Client: The target is a BrnT family toxin from Saprospirales.

Target sequence: MPKFEWDDNKNESNQRKHKISFEDASDVFNDEDRLHYVVKRNDETRYVTIGKAFQVFVTVVYTMRELIIRIISARRSSKEERNEYLANKFSKSDDNNE

Starting nanobody sequence: QVQLVESGGGLVQPRGSLRLSCAASGFTGKIDMASWYRQAPGKEREMVSTIQTIDDKTNYSDSVKGRFTISRDNAKNTVYLHMNSLKPEDTAVYYCNAALGRRAPWGQGTQVTVSS

The predicted pose of the binder on its target:
Amino acid sequence: MPKFEWDDNKNESNQRKHKISFEDASDVFNDEDRLHYVVKRNDETRYVTIGKAFQVFVTVVYTMRELIIRIISARRSSKEERNEYLANKFSKSDDNNE
Amino acid sequence: QVQLVESGGGLVQPRGSLRLSCAASGFTGKIDMASWYRQAPGKEREMVSTIQTIDDKTNYSDSVKGRFTISRDNAKNTVYLHMNSLKPEDTAVYYCNAALGRRAPWGQGTQVTVSS
């Protein structure tokens, strides 16, 4: 299980804005079907993952500090993001039925 | 289909060395990030090293720091874990996880056994 960190004030504001705590959003990293994106490439690389946290689809922006995942923001995934997740998951499942 | 294949595991004496390979197949883009995990019998899978391949930023767990080195070969879309000064507690199945396009697949794992 990776370790997590975040700014407590950001977590609080994220909860007010998106109704998701970073504690709960971190469960997305247990989803083996989660999607991965890179969104920034300047001096700090940022990553986005889309997946399920406690049966809720979340989109989490994070960076890596050593082996620690630093969560920057978390929100509920859009319909398009959920559809992409499901399309990728079911493509893998079709392969497994052979 | 995009896959990761680990290789290079085996049986080794204490203080010995191994090089693990994690090769991406079915993928022609760049690997954005890769990590090596290990899972010993009866234990949870743990991350031991990561590389952010955009800037080659590497990191290690305290248990392997100074003994293991993660690296990559861009031309082969392959990530390596060079393991030196191996100890019995390094005995585990080693897994590679890598960001390949929009997917982050796992390999099937390669067994490393350090005999006493």
């Amino acid at each position: 299980m990776p370790k997590f960190e975040w700014d407590d004030n950001k977590n609080e504001s994220n909860q007010r804005k998106h109704k998701i705590s970073f504690e709960d959003a971190s469960d997305v990293f247990n989803d083996e079907d989660r999607l991965h994106y890179v969104v920034k490439r300047n001096d700090e690389t940022r990553y986005v993952t889309i997946g399920k946290a406690f049966q809720v689809f979340v989109t989490v922006v994070y960076t890596m500090r050593e082996l620690i995942i630093r969560i920057i923001s978390a929100r509920r995934s859009s319909k398009e993001e959920r559809n992409e997740y499901l399309a990728n998951k079911f493509s893998k499942s079709d392969d497994n039925n052979e | 289909q995009v896959q990761l294949v680990e290789s290079g595991g085996g049986l080794v004496q204490p203080r010995g060395s191994l090089r693990l390979s994690c090769a991406a197949s079915g993928f022609t883009g760049k690997i954005d990030m890769a990590s090596w995990y290990r899972q010993a019998p009866g234990k949870e899978r743990e991350m031991v090293s990561t590389i952010q391949t955009i800037d080659d930023k590497t990191n290690y767990s305290d248990s392997v720091k100074g003994r293991f080195t993660i690296s990559r070969d861009n031309a082969k879309n392959t990530v390596y874990l060079h393991m030196n000064s191996l100890k019995p507690e390094d005995t585990a199945v080693y897994y590679c996880n890598a960001a390949l396009g929009r997917r982050a697949p796992w390999g099937q794992g390669t067994q490393v056994t350090v005999s006493s």

Consultant: The structures and binding effects we discuss are all computed, and only experiments could confirm them.

Client: Numbering each chain sequentially, what does Gly101Pro in the binder's CDR3 do?

Consultant: It is expected to help greatly, and becomes the baseline. Proline, like glycine, only grazes target His36. Elsewhere, binder Asp32 gains a hydrogen bond to that histidine, and binder Ala104 settles against target Arg34. Proline restricts the backbone, so it may hold the loop in a shape that suits this surface.

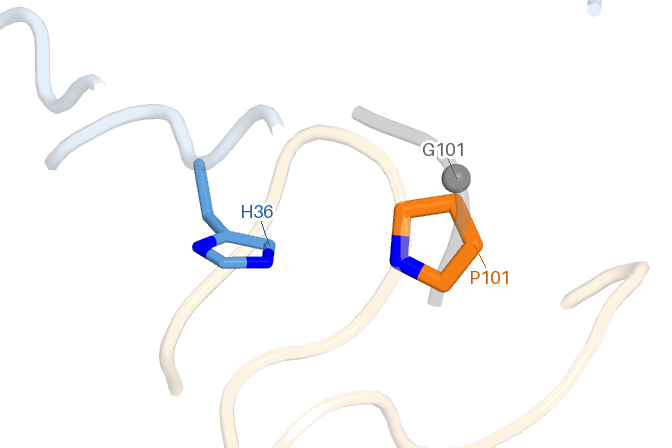
Gly101Pro beside target His36, with the old side chain in gray, the new one in orange and target residues in blue. Dashes in these pictures mark polar contacts in a single prediction; the description keeps to bonds found in a majority of the models.

Client: With that proline in place, what about Gln52Asn in CDR2?

Consultant: The variant is far less likely to bind, by the model. Gln52 hydrogen-bonds to target Tyr47 and packs against both that ring and target Met64. Asparagine keeps the amide but is one carbon shorter, so it may not reach. That is an inference, since the variant has no reliable predicted placement.

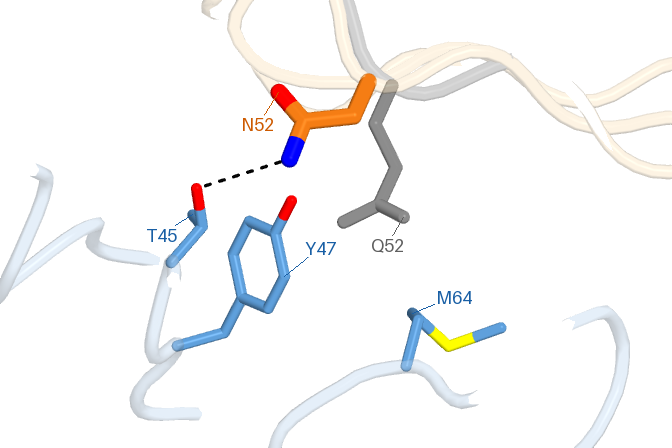
Gln52Asn with target Thr45, Tyr47 and Met64.

Client: And Asn59Leu, also in CDR2?

Consultant: It is expected to hurt badly, so asparagine stays. Asn59 rests against Glu66 and Leu67 in a target loop. A wholly nonpolar side chain may suit the neighboring glutamate poorly, but the modelled complex is too uncertain to show what leucine does.

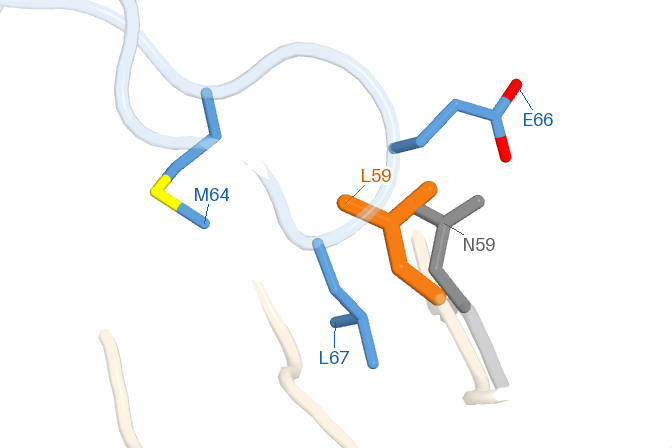
Asn59Leu with target Met64, Glu66 and Leu67.

Client: How does Leu100Pro in CDR3 fare?

Consultant: Binding becomes much less likely, by the model. Leu100 only brushes target His36, and the variant cannot be placed with confidence, so contacts explain little. Proline removes a backbone NH, and putting it directly before binder Pro101 may distort the loop.

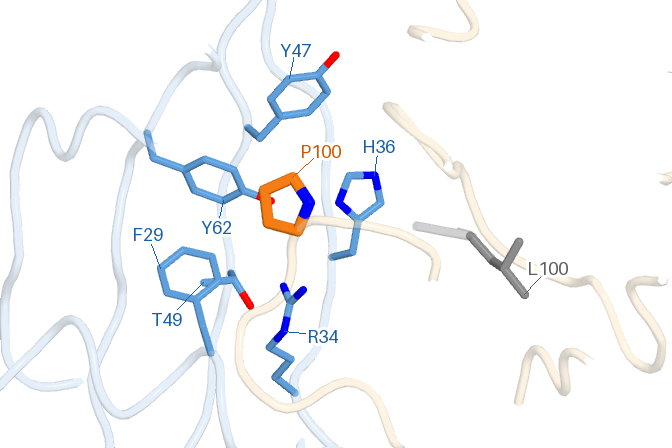
Leu100Pro laid onto the earlier design's pose, with target Phe29, Arg34, His36, Tyr47, Thr49 and Tyr62.

Client: What happens with Thr28Val in CDR1?

Consultant: That mutation is expected to hurt, and is not kept. It replaces a hydroxyl with a methyl group, but neither residue makes a consistent contact with the target, so the interface does not explain the loss.

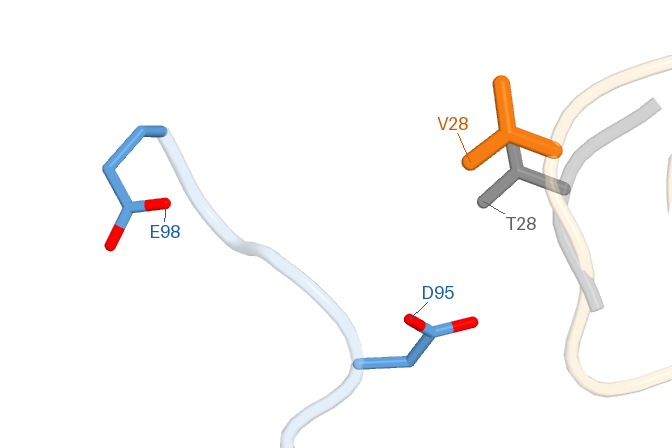
Thr28Val with target Asp95 and Glu98.

Client: What about Ile54Val in CDR2?

Consultant: Predicted binding is about the same, and the baseline keeps isoleucine. Ile54 packs against target Thr45, while the smaller valine only skims target Lys40 and Thr45. That bit of packing seems to contribute little.

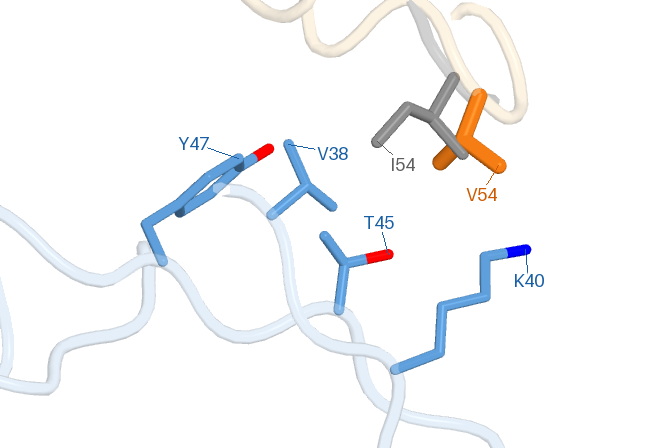
Ile54Val with target Val38, Lys40, Thr45 and Tyr47.

Client: And Asp55Glu, one position along?

Consultant: This variant is more likely to bind, by the model, and becomes the baseline. Asp55 has no lasting contact with the target, whereas Glu55 hydrogen-bonds to target Thr45 and lies against it. The charge is unchanged, so the extra carbon probably supplies the reach to that hydroxyl.

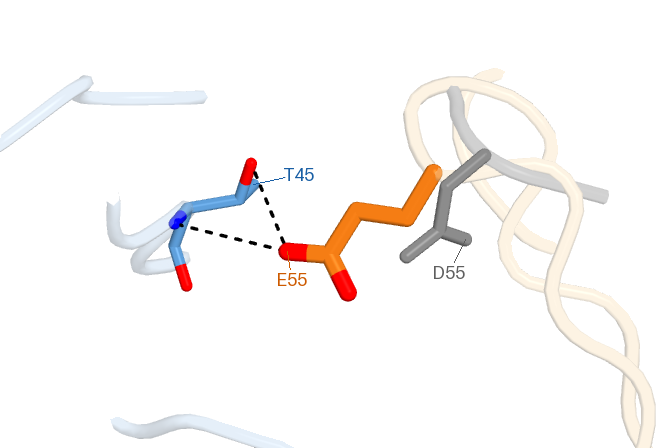
Asp55Glu beside target Thr45.

Client: What does Asp32Ser in CDR1 do?

Consultant: It is expected to hurt a great deal. Asp32 hydrogen-bonds to target His36 and packs against His36 and Val38 on the same strand. Serine makes only glancing contact with these and target Tyr47, and may be too short to hold the strand. Binder Met33 gains packing with target Tyr62, but binder Glu55 and Trp106 lose theirs with target Thr45 and Glu32, respectively. Aspartate stays.

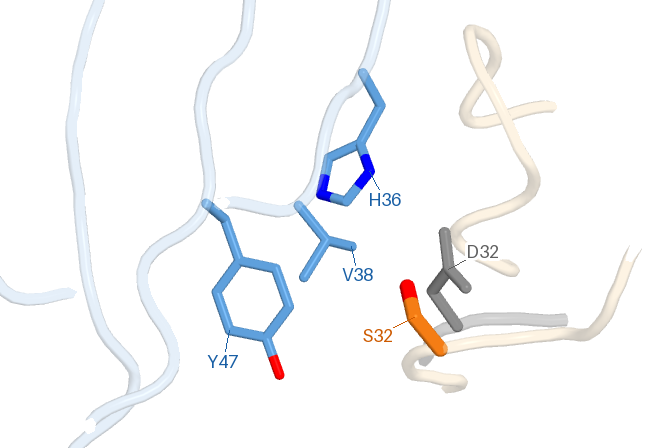
Asp32Ser with target His36, Val38 and Tyr47.

Client: How about Gln52Ile in CDR2?

Consultant: By the model, it is far less likely to bind. Isoleucine still lies against target Met64, but loses both the hydrogen bond and the packing that glutamine makes with target Tyr47. Hydrophobic contact with the methionine alone appears insufficient.

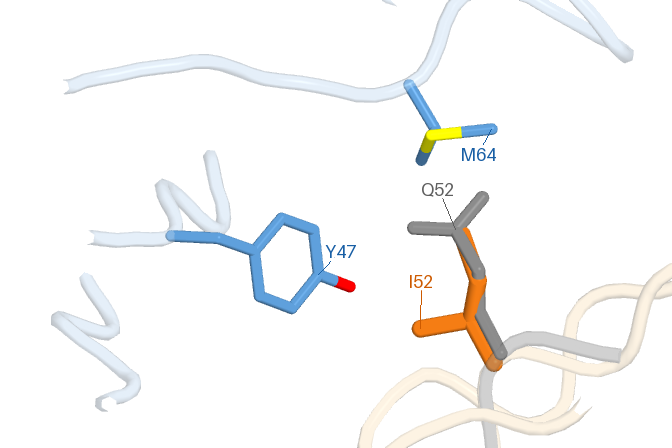
Gln52Ile with target Tyr47 and Met64.

Client: And Gln52Val?

Consultant: This too is expected to hurt severely, so glutamine remains. Valine cannot make the hydrogen bond and scarcely reaches target Tyr47 or Met64. Binder Asp32 also loses its packing with target His36, and binder Glu55 loses its hold on target Thr45. Together, the replacements at this position suggest a need for both length and a polar tip.

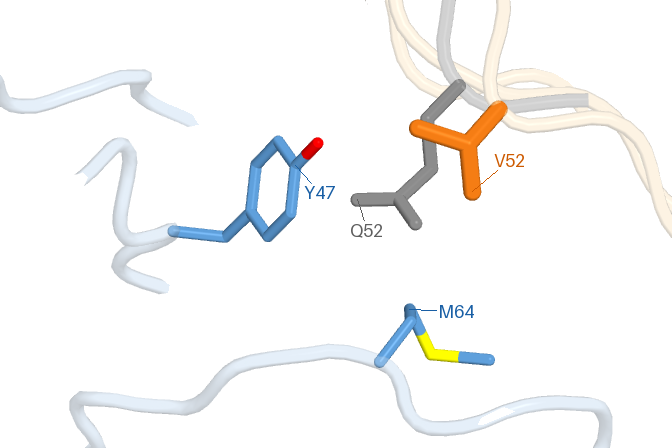
Gln52Val with target Tyr47 and Met64.

Client: What is the effect of Ala99Leu in CDR3?

Consultant: It is expected to help, and joins Pro101 and Glu55 in the baseline. Alanine packs only against target His36, while leucine keeps that contact and extends to target Tyr47. The larger nonpolar side chain plausibly fills space beside the two rings.

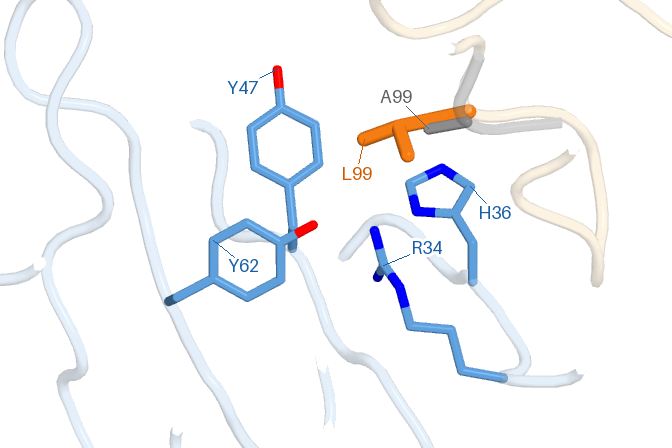
Ala99Leu with target Arg34, His36, Tyr47 and Tyr62.

Client: What about Arg103Lys, further along CDR3?

Consultant: The model finds it about equally likely to bind, so arginine is retained. Arg103 hydrogen-bonds to target Asn88, whereas lysine makes only light contact with target Arg34, His36, Asn88 and Lys92. Binder framework Arg45 gains a backbone hydrogen bond with target Met1. Either that compensates, or the bond to Asn88 matters little.

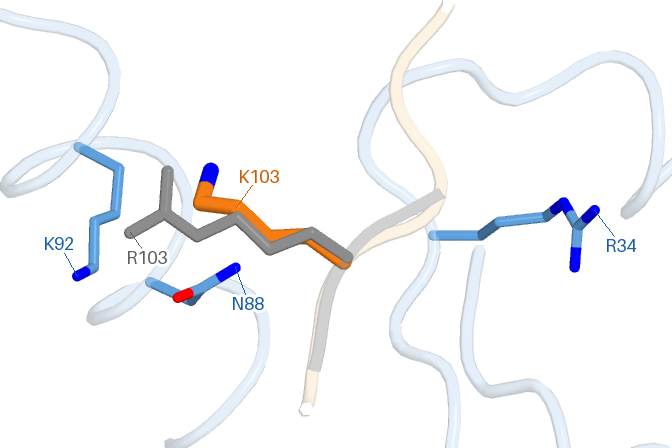
Arg103Lys with target Arg34, Asn88 and Lys92.

Client: How does Asp32Trp in CDR1 compare with the baseline?

Consultant: It is less likely to bind, by the model. Tryptophan keeps the packing against target Val38 but gives up the hydrogen bond to target His36. A backbone hydrogen bond to that histidine shifts from binder Arg102 to Leu100, and binder Met47 and Leu99 lose their packing with target Met64 and Tyr47, respectively. Binder Gln52 gains packing with target Tyr47, and binder Glu55 a salt bridge with target Lys40, but these apparently do not make up the difference.

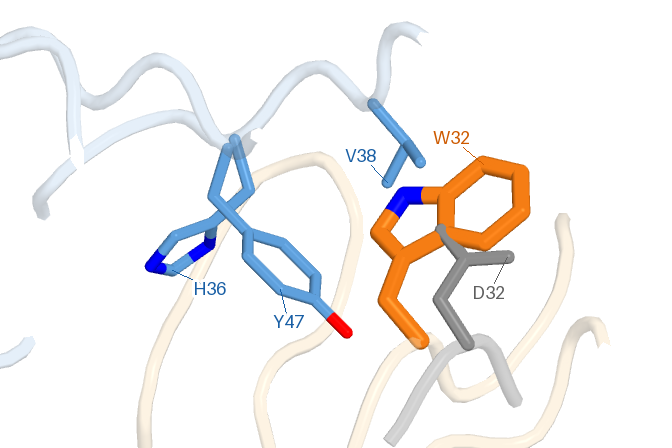
Asp32Trp with target His36, Val38 and Tyr47.

Client: What happens with Leu99Arg in CDR3?

Consultant: The mutation is expected to hurt greatly, and leucine stays. Arginine still packs against target His36 and adds a hydrogen bond to target Tyr62, but it loses the packing with target Tyr47 and brings a positive charge close to target Arg34. Repulsion is a likely cause. Binder Met47 also comes away from target Met64.

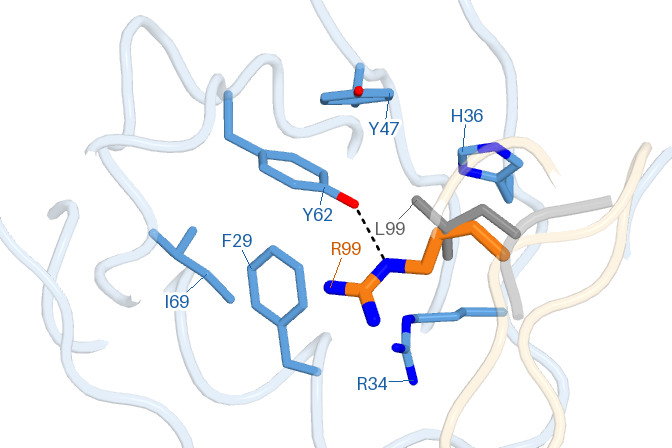
Leu99Arg with target Phe29, Arg34, His36, Tyr47, Tyr62 and Ile69.

Client: And Asp32Tyr in CDR1?

Consultant: Binding is less likely, by the model, so the baseline stands. Tyrosine packs against target His36 and Val38 but lacks aspartate's hydrogen bond. Backbone bonding to that histidine moves from binder Arg102 to Leu100 and Pro101. As with tryptophan, binder Gln52 gains packing with target Tyr47 while binder Leu99 loses it, and binder Met47 leaves target Met64. A bulky ring here seems to disturb the surrounding fit.

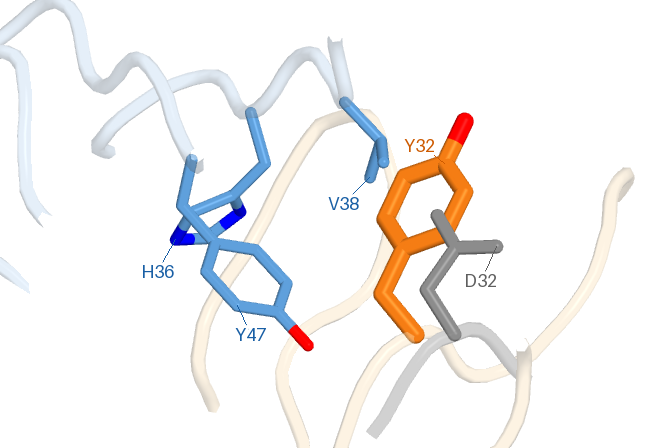
Asp32Tyr with target His36, Val38 and Tyr47.

Client: What does Leu100Ile in CDR3 do?

Consultant: It is expected to make little difference, and is not carried forward. Both isomers only brush target His36. Binder Arg103 ends up near the similarly charged target Lys92, with no clear net cost. The position appears to tolerate a change in branching much better than a proline.

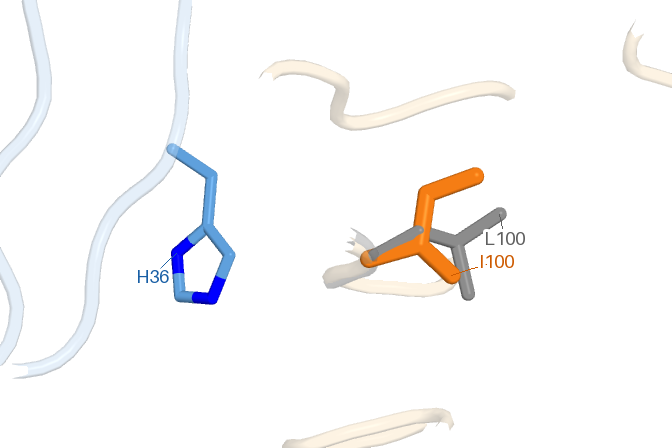
Leu100Ile beside target His36.

Client: And Pro101Ala, next to it?

Consultant: That is expected to hurt, so proline stays. Both residues make only faint contact with target His36, and binder Arg45 even gains a backbone hydrogen bond with target Met1, so contacts do not account for the result. Proline outperforming both glycine and alanine fits the idea that its rigidity matters.

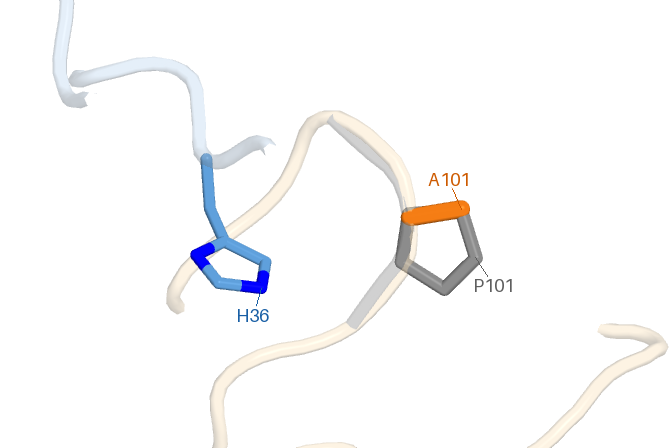
Pro101Ala beside target His36.

Client: Which design comes out best overall?

Consultant: The one carrying Asp55Glu, Ala99Leu and Gly101Pro. By the model, it is far more likely to bind than the starting nanobody, and its interface is predicted with confidence.

Final sequence: QVQLVESGGGLVQPRGSLRLSCAASGFTGKIDMASWYRQAPGKEREMVSTIQTIEDKTNYSDSVKGRFTISRDNAKNTVYLHMNSLKPEDTAVYYCNALLPRRAPWGQGTQVTVSS

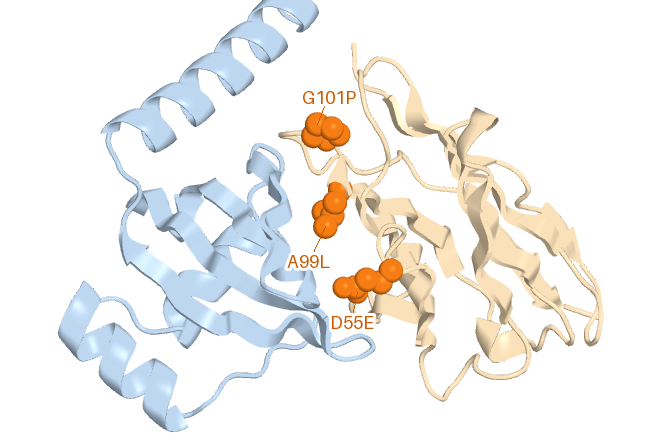
The whole final complex, with the target in pale blue, the binder in pale orange and the side chains that differ from the start as orange spheres.

Client: So what does this target want from a binder?

Consultant: The predictions favor a close fit to the target strands bearing His36, Val38, Thr45, Tyr47 and Met64, with polar side chains of suitable length. On the binder, that means aspartate at 32 to bond with target His36, glutamine at 52 to bond with target Tyr47, and glutamate at 55 to reach target Thr45. Asparagine is preferred to leucine at 59, beside the target's Glu66 and Leu67.

In CDR3, they favor nonpolar leucine at 99, spanning target His36 and Tyr47, and proline at 101, probably to shape the loop. Binder Met33, Met47 and Thr50 add packing, and binder Arg102 pairs its backbone with target His36, though no variant tests these positions directly. Conservative swaps at binder positions 54, 100 and 103 look neutral.

The predictions argue against serine or a large aromatic at 32, shorter or nonpolar side chains at 52, a positive charge at 99 near target Arg34, proline at 100 and, for reasons the contacts leave open, valine at 28.